The target is an Rpn family recombination-promoting nuclease/putative transposase from Escherichia coli, possibly just one domain of it.

Target sequence: MSRKKDKNTPTPHDAAFRAFMASPEVARDFVSLHLPEEYRQLCELSTLRLEPCTFVDQDLKQYACDALFSMKTVSSEDGYVYCLVEHQSTENAFMAFRMLRYAVAAMQRHFEQHKVLPLVIPM

Starting minibinder: QKDKEISKKEAIEALKELIELLEEAAKNGEDGDKIVKFFKGFLKGFFKKFENPDDFRELRNELRESNIGDRFKDIINIFLDAIQ

Predicted starting complex, target first:
């Protein structure tokens, strides 16, 4: 039986997670712990921002990941890295497809604003 | 099973949108080698997350046979070869 979100309202767990991640120190600790080391060395962690994680598809339907962070790269002032966070769901088989969809939506939004391509890393 | 087919269809559409975005970035003066390097990094991240490589292989085959046109063909082939 598929479960749908009523009224596009975040669950209490989703809201609590985002509230904790609004603290820069908490967010930096989370990213430092979970971002693979090969990517961590590319990122300027002091530039970490919590980004809006709600997206709209072409049918004007809203969807959201748990959290989206951005950082500048250490090697280029135009380089950006996004960290896409999605917690484990009861429908694990679809997680990769959902995260791909979120990643492309984040790339599109970033390109519209900055005219450069960011790297998006699923966490 | 029907929800999985819908999610795959949405992922394929997202990849088509990504290919169009890469072409737009190239028109904006982005270096082609830089575009390929970033897309390889993106796909590498998703290969690490896939628990079922057959689903990704199916997505790859759908992209290879799509009517995206010749202008995306080289980019698609580079990425698909890199993920084998």
């Amino acid at each position: 039986m598929s479960r749908k979100k009523d009224k596009n309202t975040p669950t209490p767990h989703d809201a609590a997670f985002r509230a904790f991640m609004a603290s820069p120190e908490v967010a930096r600790d989370f990213v430092s712990l979970h971002l693979p080391e090969e990517y961590r060395q590319l990122c300027e962690l002091s530039t970490l921002r919590l980004e809006p994680c709600t997206f709209v598809d072409q049918d004007l339907k809203q969807y959201a990941c748990d959290a989206l962070f951005s950082m500048k790269t250490v090697s280029s002032e135009d380089g950006y890295v996004y960290c896409l966070v999605e917690h484990q769901s009861t429908e694990n088989a679809f997680m990769a497809f959902r995260m791909l969809r979120y990643a492309v939506a984040a790339m599109q939004r970033h390109f519209e604003q900055h005219k450069v391509l960011p790297l998006v890393i699923p966490m | 099973q029907k929800d999985k087919e819908i999610s795959k269809k949405e992922a394929i559409e997202a990849l088509k949108e990504l290919i169009e975005l890469l072409e737009e970035a190239a028109k904006n003066g982005e270096d082609g080698d830089k575009i390929v390097k970033f897309f390889k990094g993106f796909l590498k991240g998703f290969f690490k997350k896939f628990e079922n490589p057959d689903d990704f292989r199916e997505l790859r085959n759908e992209l290879r046979e799509s009517n995206i046109g010749d202008r995306f063909k080289d980019i698609i082939n580079i990425f698909l070869d890199a993920i084998q």

Every structure here, and every gain, loss or tie, is a computational estimate rather than a measurement.

## Variant 1

We mutate the binder's second helix: K to Q at position 37, F to I at 38 and F to Q at 42. Predicted binding is diminished, with no reliable pose. K37 has no steady contact and F38 only grazes the target, but F42 rests on target L100, A103 and M107. A polar amide probably suits that greasy patch poorly, though we cannot separate the replacements.

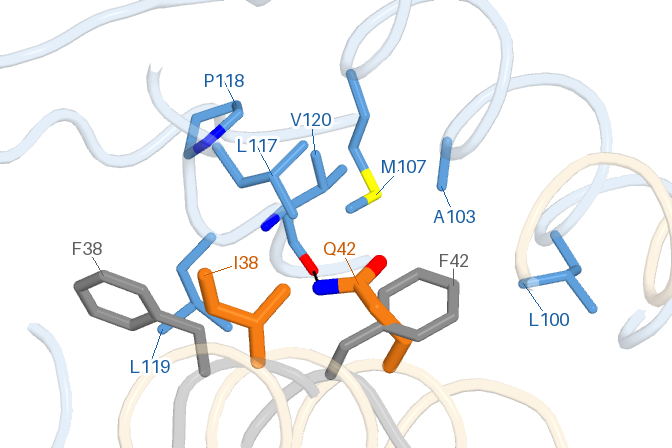
F to Q at 42 and F to I at 38 near target L100, M107 and L117, with old side chains gray, new ones orange and target residues blue. In every panel, a dashed line is a polar contact in that particular model; the discussion ignores those that don't recur across predictions.

## Variant 2

Basically, E to N at position 10 with A to L at 14 pushes predicted binding downward. In the starting design's first helix, E10 forms a salt bridge with target R101, and A14 touches R101 and V104. Asparagine gives up the charge and leucine adds bulk, but without a trustworthy pose we can blame neither.

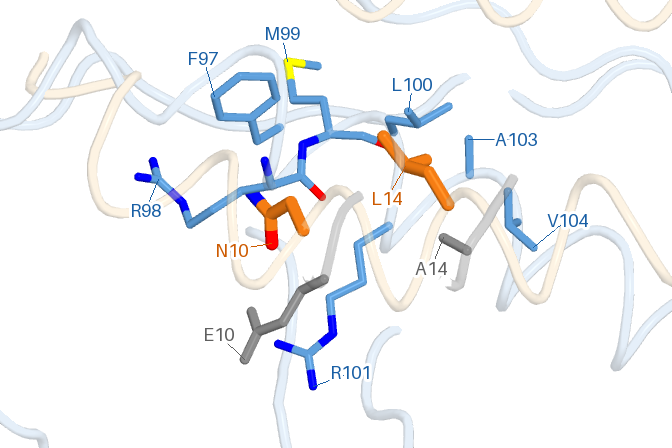
A to L at 14 and E to N at 10, overlaid on the earlier pose near target R101 and V104.

## Variant 3

Swapped into the starting design, F to I at position 38 and K to I at 49 boost predicted binding. I38 settles against target L117, which phenylalanine only brushed. K49 touched target P122 and hydrogen-bonded to the M123 backbone; I49 trades that bond for packing on A96 and M99, keeping P122. Better nonpolar packing plausibly explains the gain. The pair shares the credit, and this becomes our parent.

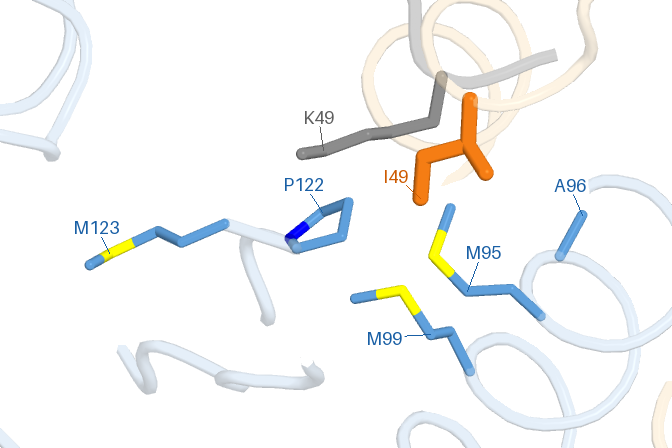
K to I at 49, beside target A96, M99, P122 and M123.

## Variant 4

Mutate L to G at position 21, E to R at 24 and I to T at 38, and predicted binding is greatly diminished, with no dependable pose. Binder L21 lies against target M107, Q108, F111 and L117, while E24 touches F111. Glycine removes the leucine's packing and can loosen a helix, and threonine brings polarity toward target L117. Any of these replacements may contribute.

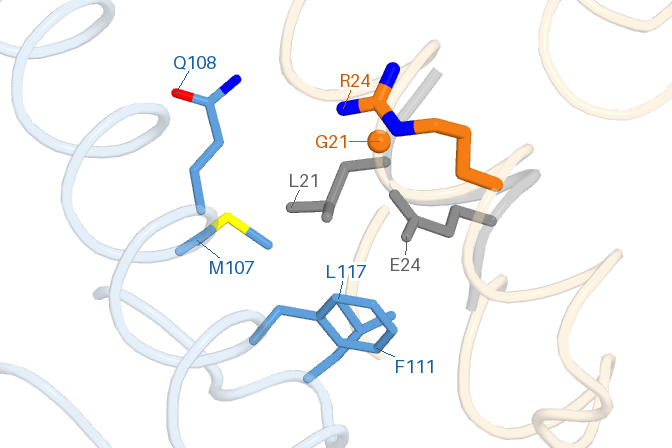
L to G at 21 and E to R at 24, overlaid on the earlier pose near target M107, F111 and L117.

## Variant 5

I to L at position 19 with A to G at 25 pushes predicted binding sharply downward, leaving the pose uncertain. Binder I19 makes no steady target contact, whereas A25 nestles against target F111 and L117. Losing that methyl group may cost both packing and helix stability, though position 19 could matter through the fold.

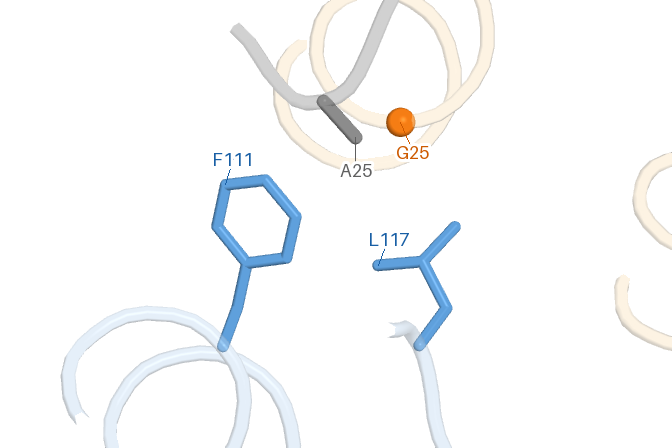
A to G at 25, beside target F111 and L117.

## Variant 6

Swapped into the parent, K to M at position 2, E to V at 24 and E to F at 30 severely impair predicted binding. No credible pose emerges. Binder K2 has no steady contact, E24 leans on target F111, and E30, in a loop, skims target K115 through L117. These contacts don't explain the drop, but added hydrophobicity is evidently no guarantee.

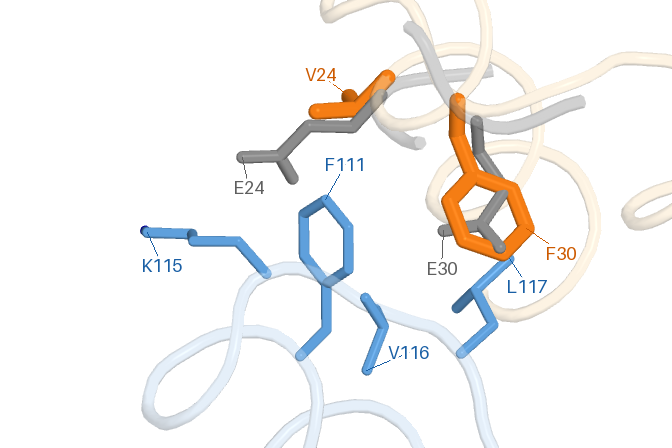
E to F at 30 and E to V at 24, near target F111, K115 and L117.

## Variant 7

We mutate L to F at position 18 alone, and predicted binding is greatly diminished. Binder L18 packs against target V104 and M107. A rigid ring may fit badly in this parent's arrangement, but with no reliable pose, that remains a guess.

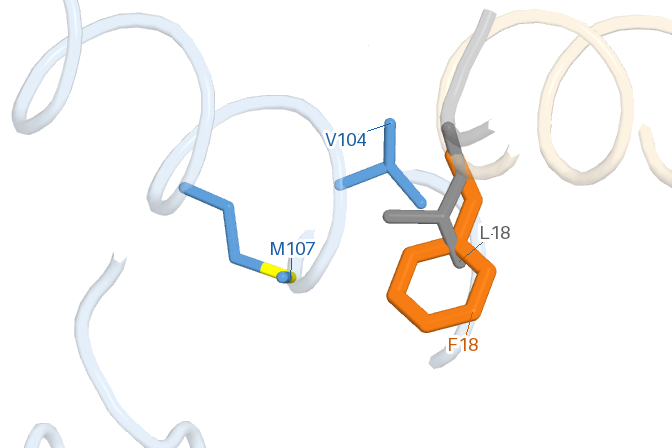
L to F at 18, beside target V104 and M107.

## Variant 8

Basically, E to K at position 10 with F to Y at 46 sends predicted binding far downward, without a convincing pose. Lysine puts a positive charge where the binder paired with target R101. Tyrosine adds a hydroxyl where F46 sits among nonpolar target M99, L100, A103 and P122. Either mismatch could be responsible.

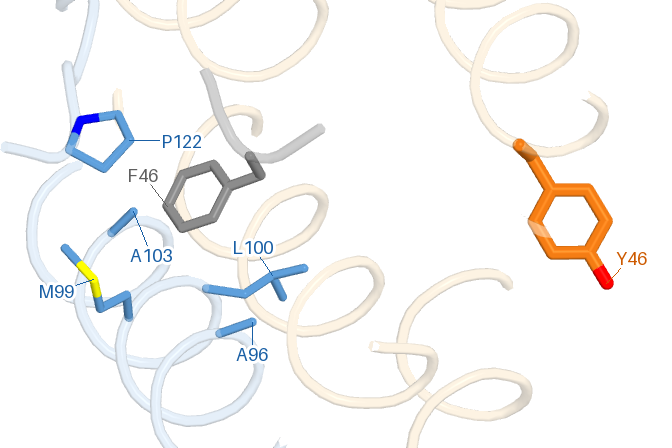
F to Y at 46, overlaid on the earlier pose near target M99, L100, A103 and P122.

## Variant 9

In the parent, E to S at position 10, F to K at 46 and L to V at 59 badly impair predicted binding, and the pose is unresolved. Serine cannot keep the salt bridge to target R101, lysine brings charge to the oily patch around target L100, and valine shortens a third-helix contact with target F97. Their effects are entangled.

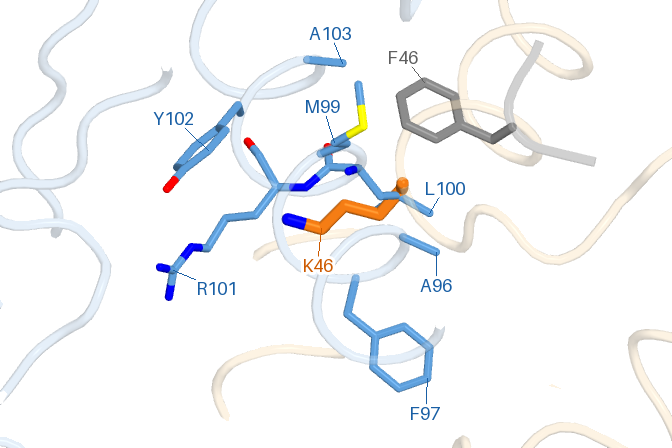
F to K at 46, overlaid on the earlier pose near target M99, L100 and A103.

## Variant 10

Mutate D to E at position 55, and predicted binding is diminished. In the binder's third helix, D55 grazes target A93; the longer E55 grazes F97 too. Elsewhere, binder F42 loses target M107, and binder E51 loses a hydrogen bond to target N92. The cost therefore seems indirect.

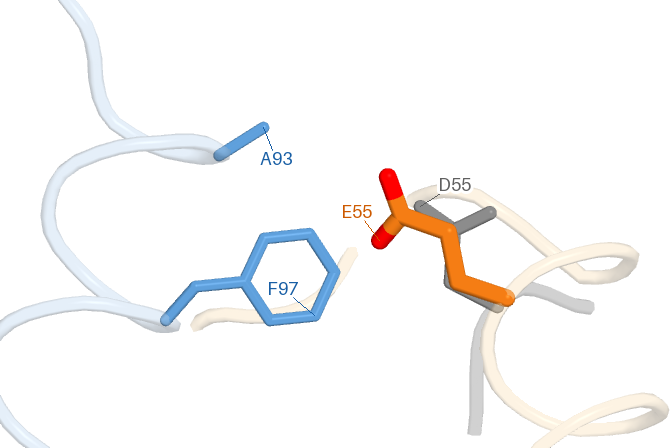
D to E at 55 near target A93 and F97, with the old binder overlaid on the new pose.

## Variant 11

L to Q at position 15 drives predicted binding steeply downward, with no trustworthy pose. Binder L15 packs on target L100. Glutamine is similar in size but polar, so this lone replacement suggests that the interface, or the fold behind it, needs a hydrophobic residue here.

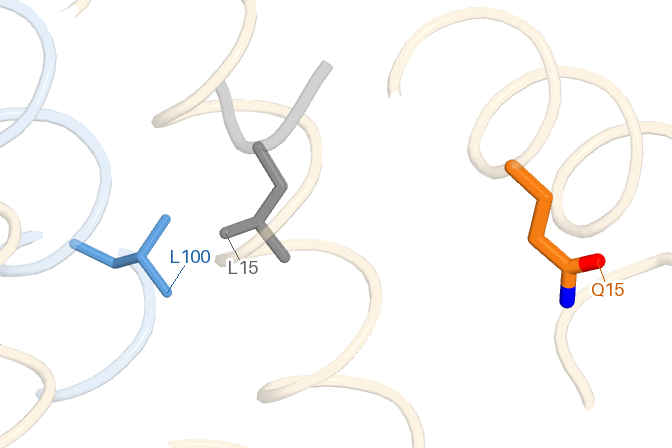
L to Q at 15, overlaid on the earlier pose beside target L100.

## Variant 12

Swapped into the parent by itself, A to L at position 14 boosts predicted binding. Alanine touched target R101 and V104; leucine also reaches F97 and L100, apparently filling spare room along the target helix. The pose shifts: binder K4, S7 and K8 lose contacts, while N28 and K34 hydrogen-bond to the target backbone at K115 and L117, respectively.

This is our new parent. Variant 2 also carried L14, but with N10 and a different parent, so context seems to matter.

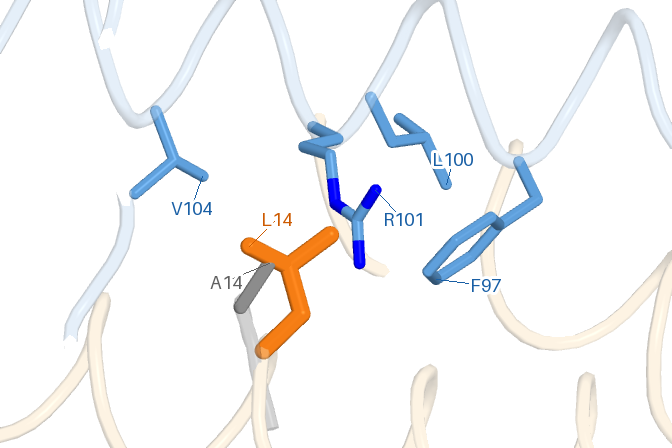
A to L at 14, beside target F97, L100, R101 and V104.

## Variant 13

We mutate E to V at position 24, A to L at 25 and I to V at 49. Predicted binding is greatly diminished, and no pose is dependable. Binder E24 and A25 both meet target F111, which leucine may crowd. Valine also trims I49, now resting on target F97. We cannot tell which matters most.

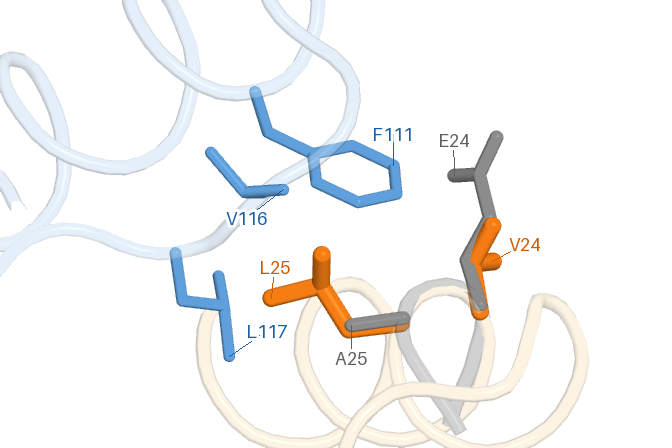
A to L at 25 and E to V at 24, overlaid on the earlier pose near target F111 and L117.

## Variant 14

Basically, D to S at position 3 with L to H at 22 pushes predicted binding far downward, leaving no credible pose. Binder D3 touches target F94, and L22 only brushes L117. Such modest contacts hardly explain the loss; perhaps histidine disturbs the binder's own packing.

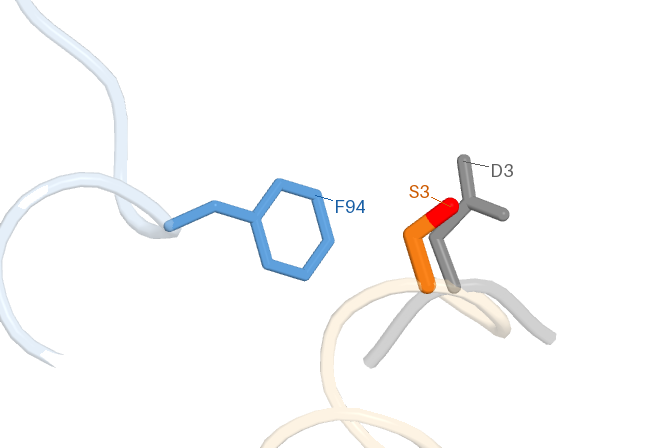
D to S at 3, beside target F94.

## Variant 15

Introduced into the parent, S to L at position 7, L to F at 18 and G to I at 41 boost predicted binding. Neither S7 nor G41 had a steady contact. Now L7 covers target A93, F94 and F97, and I41 reaches target Y39, while F18 keeps leucine's partners, V104 and M107.

The wider hydrophobic footprint plausibly outweighs the loss of binder N28's hydrogen bond, and we carry all three forward. Remember that F18 alone scored poorly on an earlier parent, so it may only be tolerated in this company.

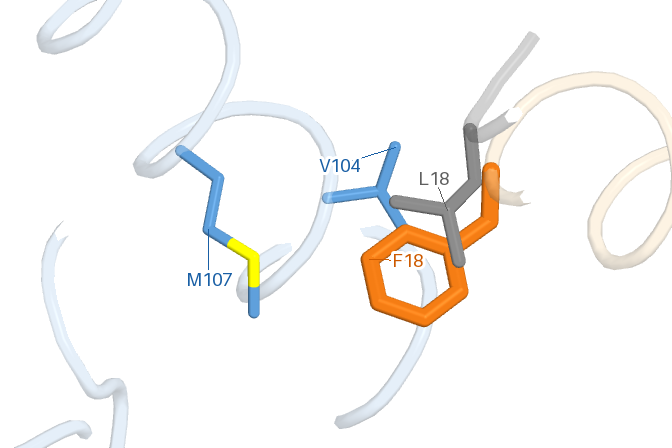
L to F at 18, beside target V104 and M107.

## Variant 16

Mutate L to S at position 14, A to I at 25 and E to F at 30, and predicted binding is greatly diminished, with the pose in doubt. Serine gives up leucine's reach across target F97 to V104, and isoleucine may crowd target F111. Phenylalanine replaces a binder residue that hydrogen-bonds to the target's L117 backbone. Each is a plausible cost.

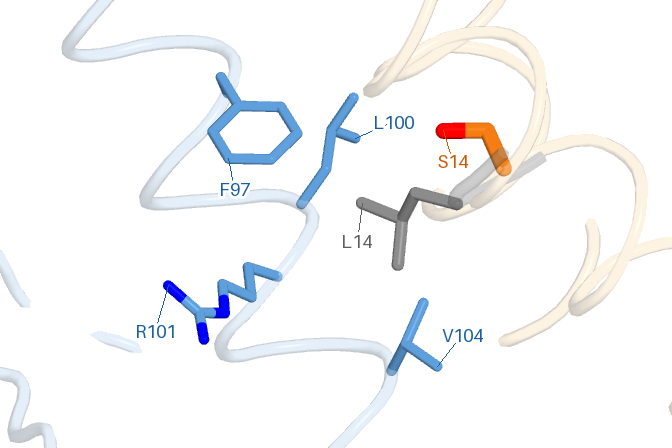
L to S at 14, overlaid on the earlier pose near target F97, L100, R101 and V104.

## Variant 17

I to L at both positions 35 and 49 leaves predicted binding about where it is. Binder residue 35 skims target L117 either way, and L49 keeps target A96 and F97 while adding A93. These positions seem to accept either isomer, and we keep the parent.

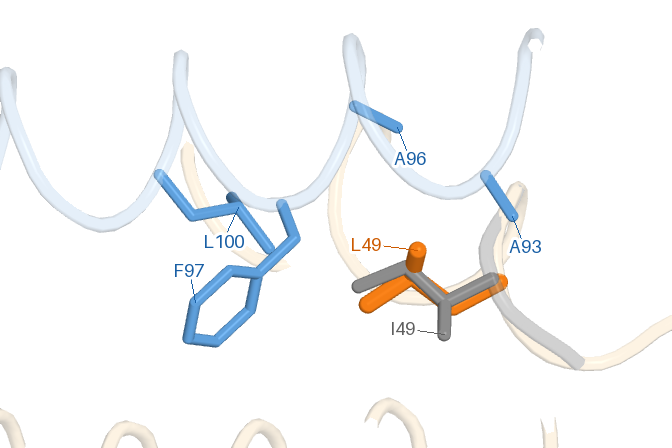
I to L at 49, beside target A93, A96 and F97.

## Variant 18

Swapped into the parent, L to Q at position 7 and L to Y at 21 severely impair predicted binding. Q7 keeps target F94 and F97 but loses A93. Y21 keeps target M107 and gains a hydrogen bond to Q108, yet lets go of F111 and L117. Binder I38 also loses target M107. The new bond apparently cannot repay the lost nonpolar packing.

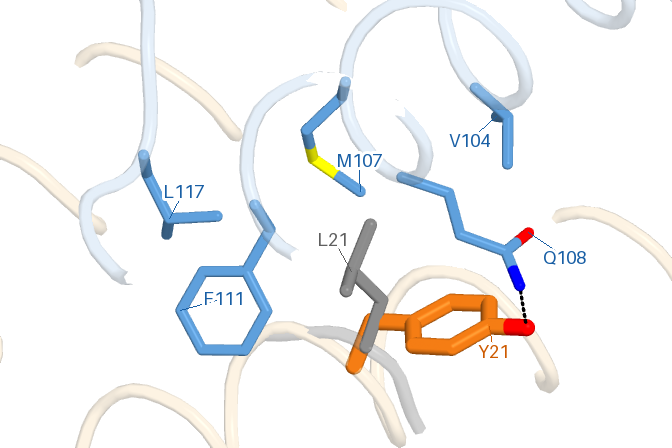
L to Y at 21, near target M107, Q108, F111 and L117.

## What the target wants

The best design is variant 15, with a confidently modelled interface and far better predicted binding than the start. It carries L7, L14, F18, I38, I41 and I49.

Final sequence: QKDKEILKKEAIELLKEFIELLEEAAKNGEDGDKIVKIFKIFLKGFFKIFENPDDFRELRNELRESNIGDRFKDIINIFLDAIQ

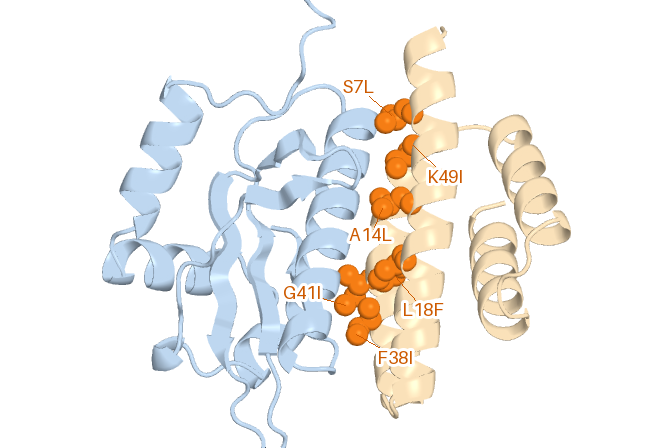
The final complex, with the target pale blue, the binder pale orange and side chains that differ from the start as orange spheres.

The predictions favor hydrophobic side chains laid along the target helix from A93 to F111. On the binder's first helix, that means leucine at 7 against target F94 and F97, at 14 across F97 to V104, and at 21 against M107, F111 and L117. Leucine at 14 is the only gain isolated by a single replacement. Position 15 should stay nonpolar, 18 takes leucine or phenylalanine depending on context, and 25 does best as alanine.

On the second helix, the predictions favor phenylalanines at 42 and 46 over target L100, isoleucine at 38 by L117 and at 41 by Y39, and isoleucine or leucine at 49 by A96 and F97. At the edge, binder E30 and K34 hydrogen-bond to the target's L117 backbone. E10 is worth keeping, although its salt bridge is absent from the final model.

The predictions discourage polar or charged replacements on this nonpolar face, glycine at 21 or 25, and extra bulk beside target F111. Most of those warnings come from combined replacements, so they are less certain for any single position.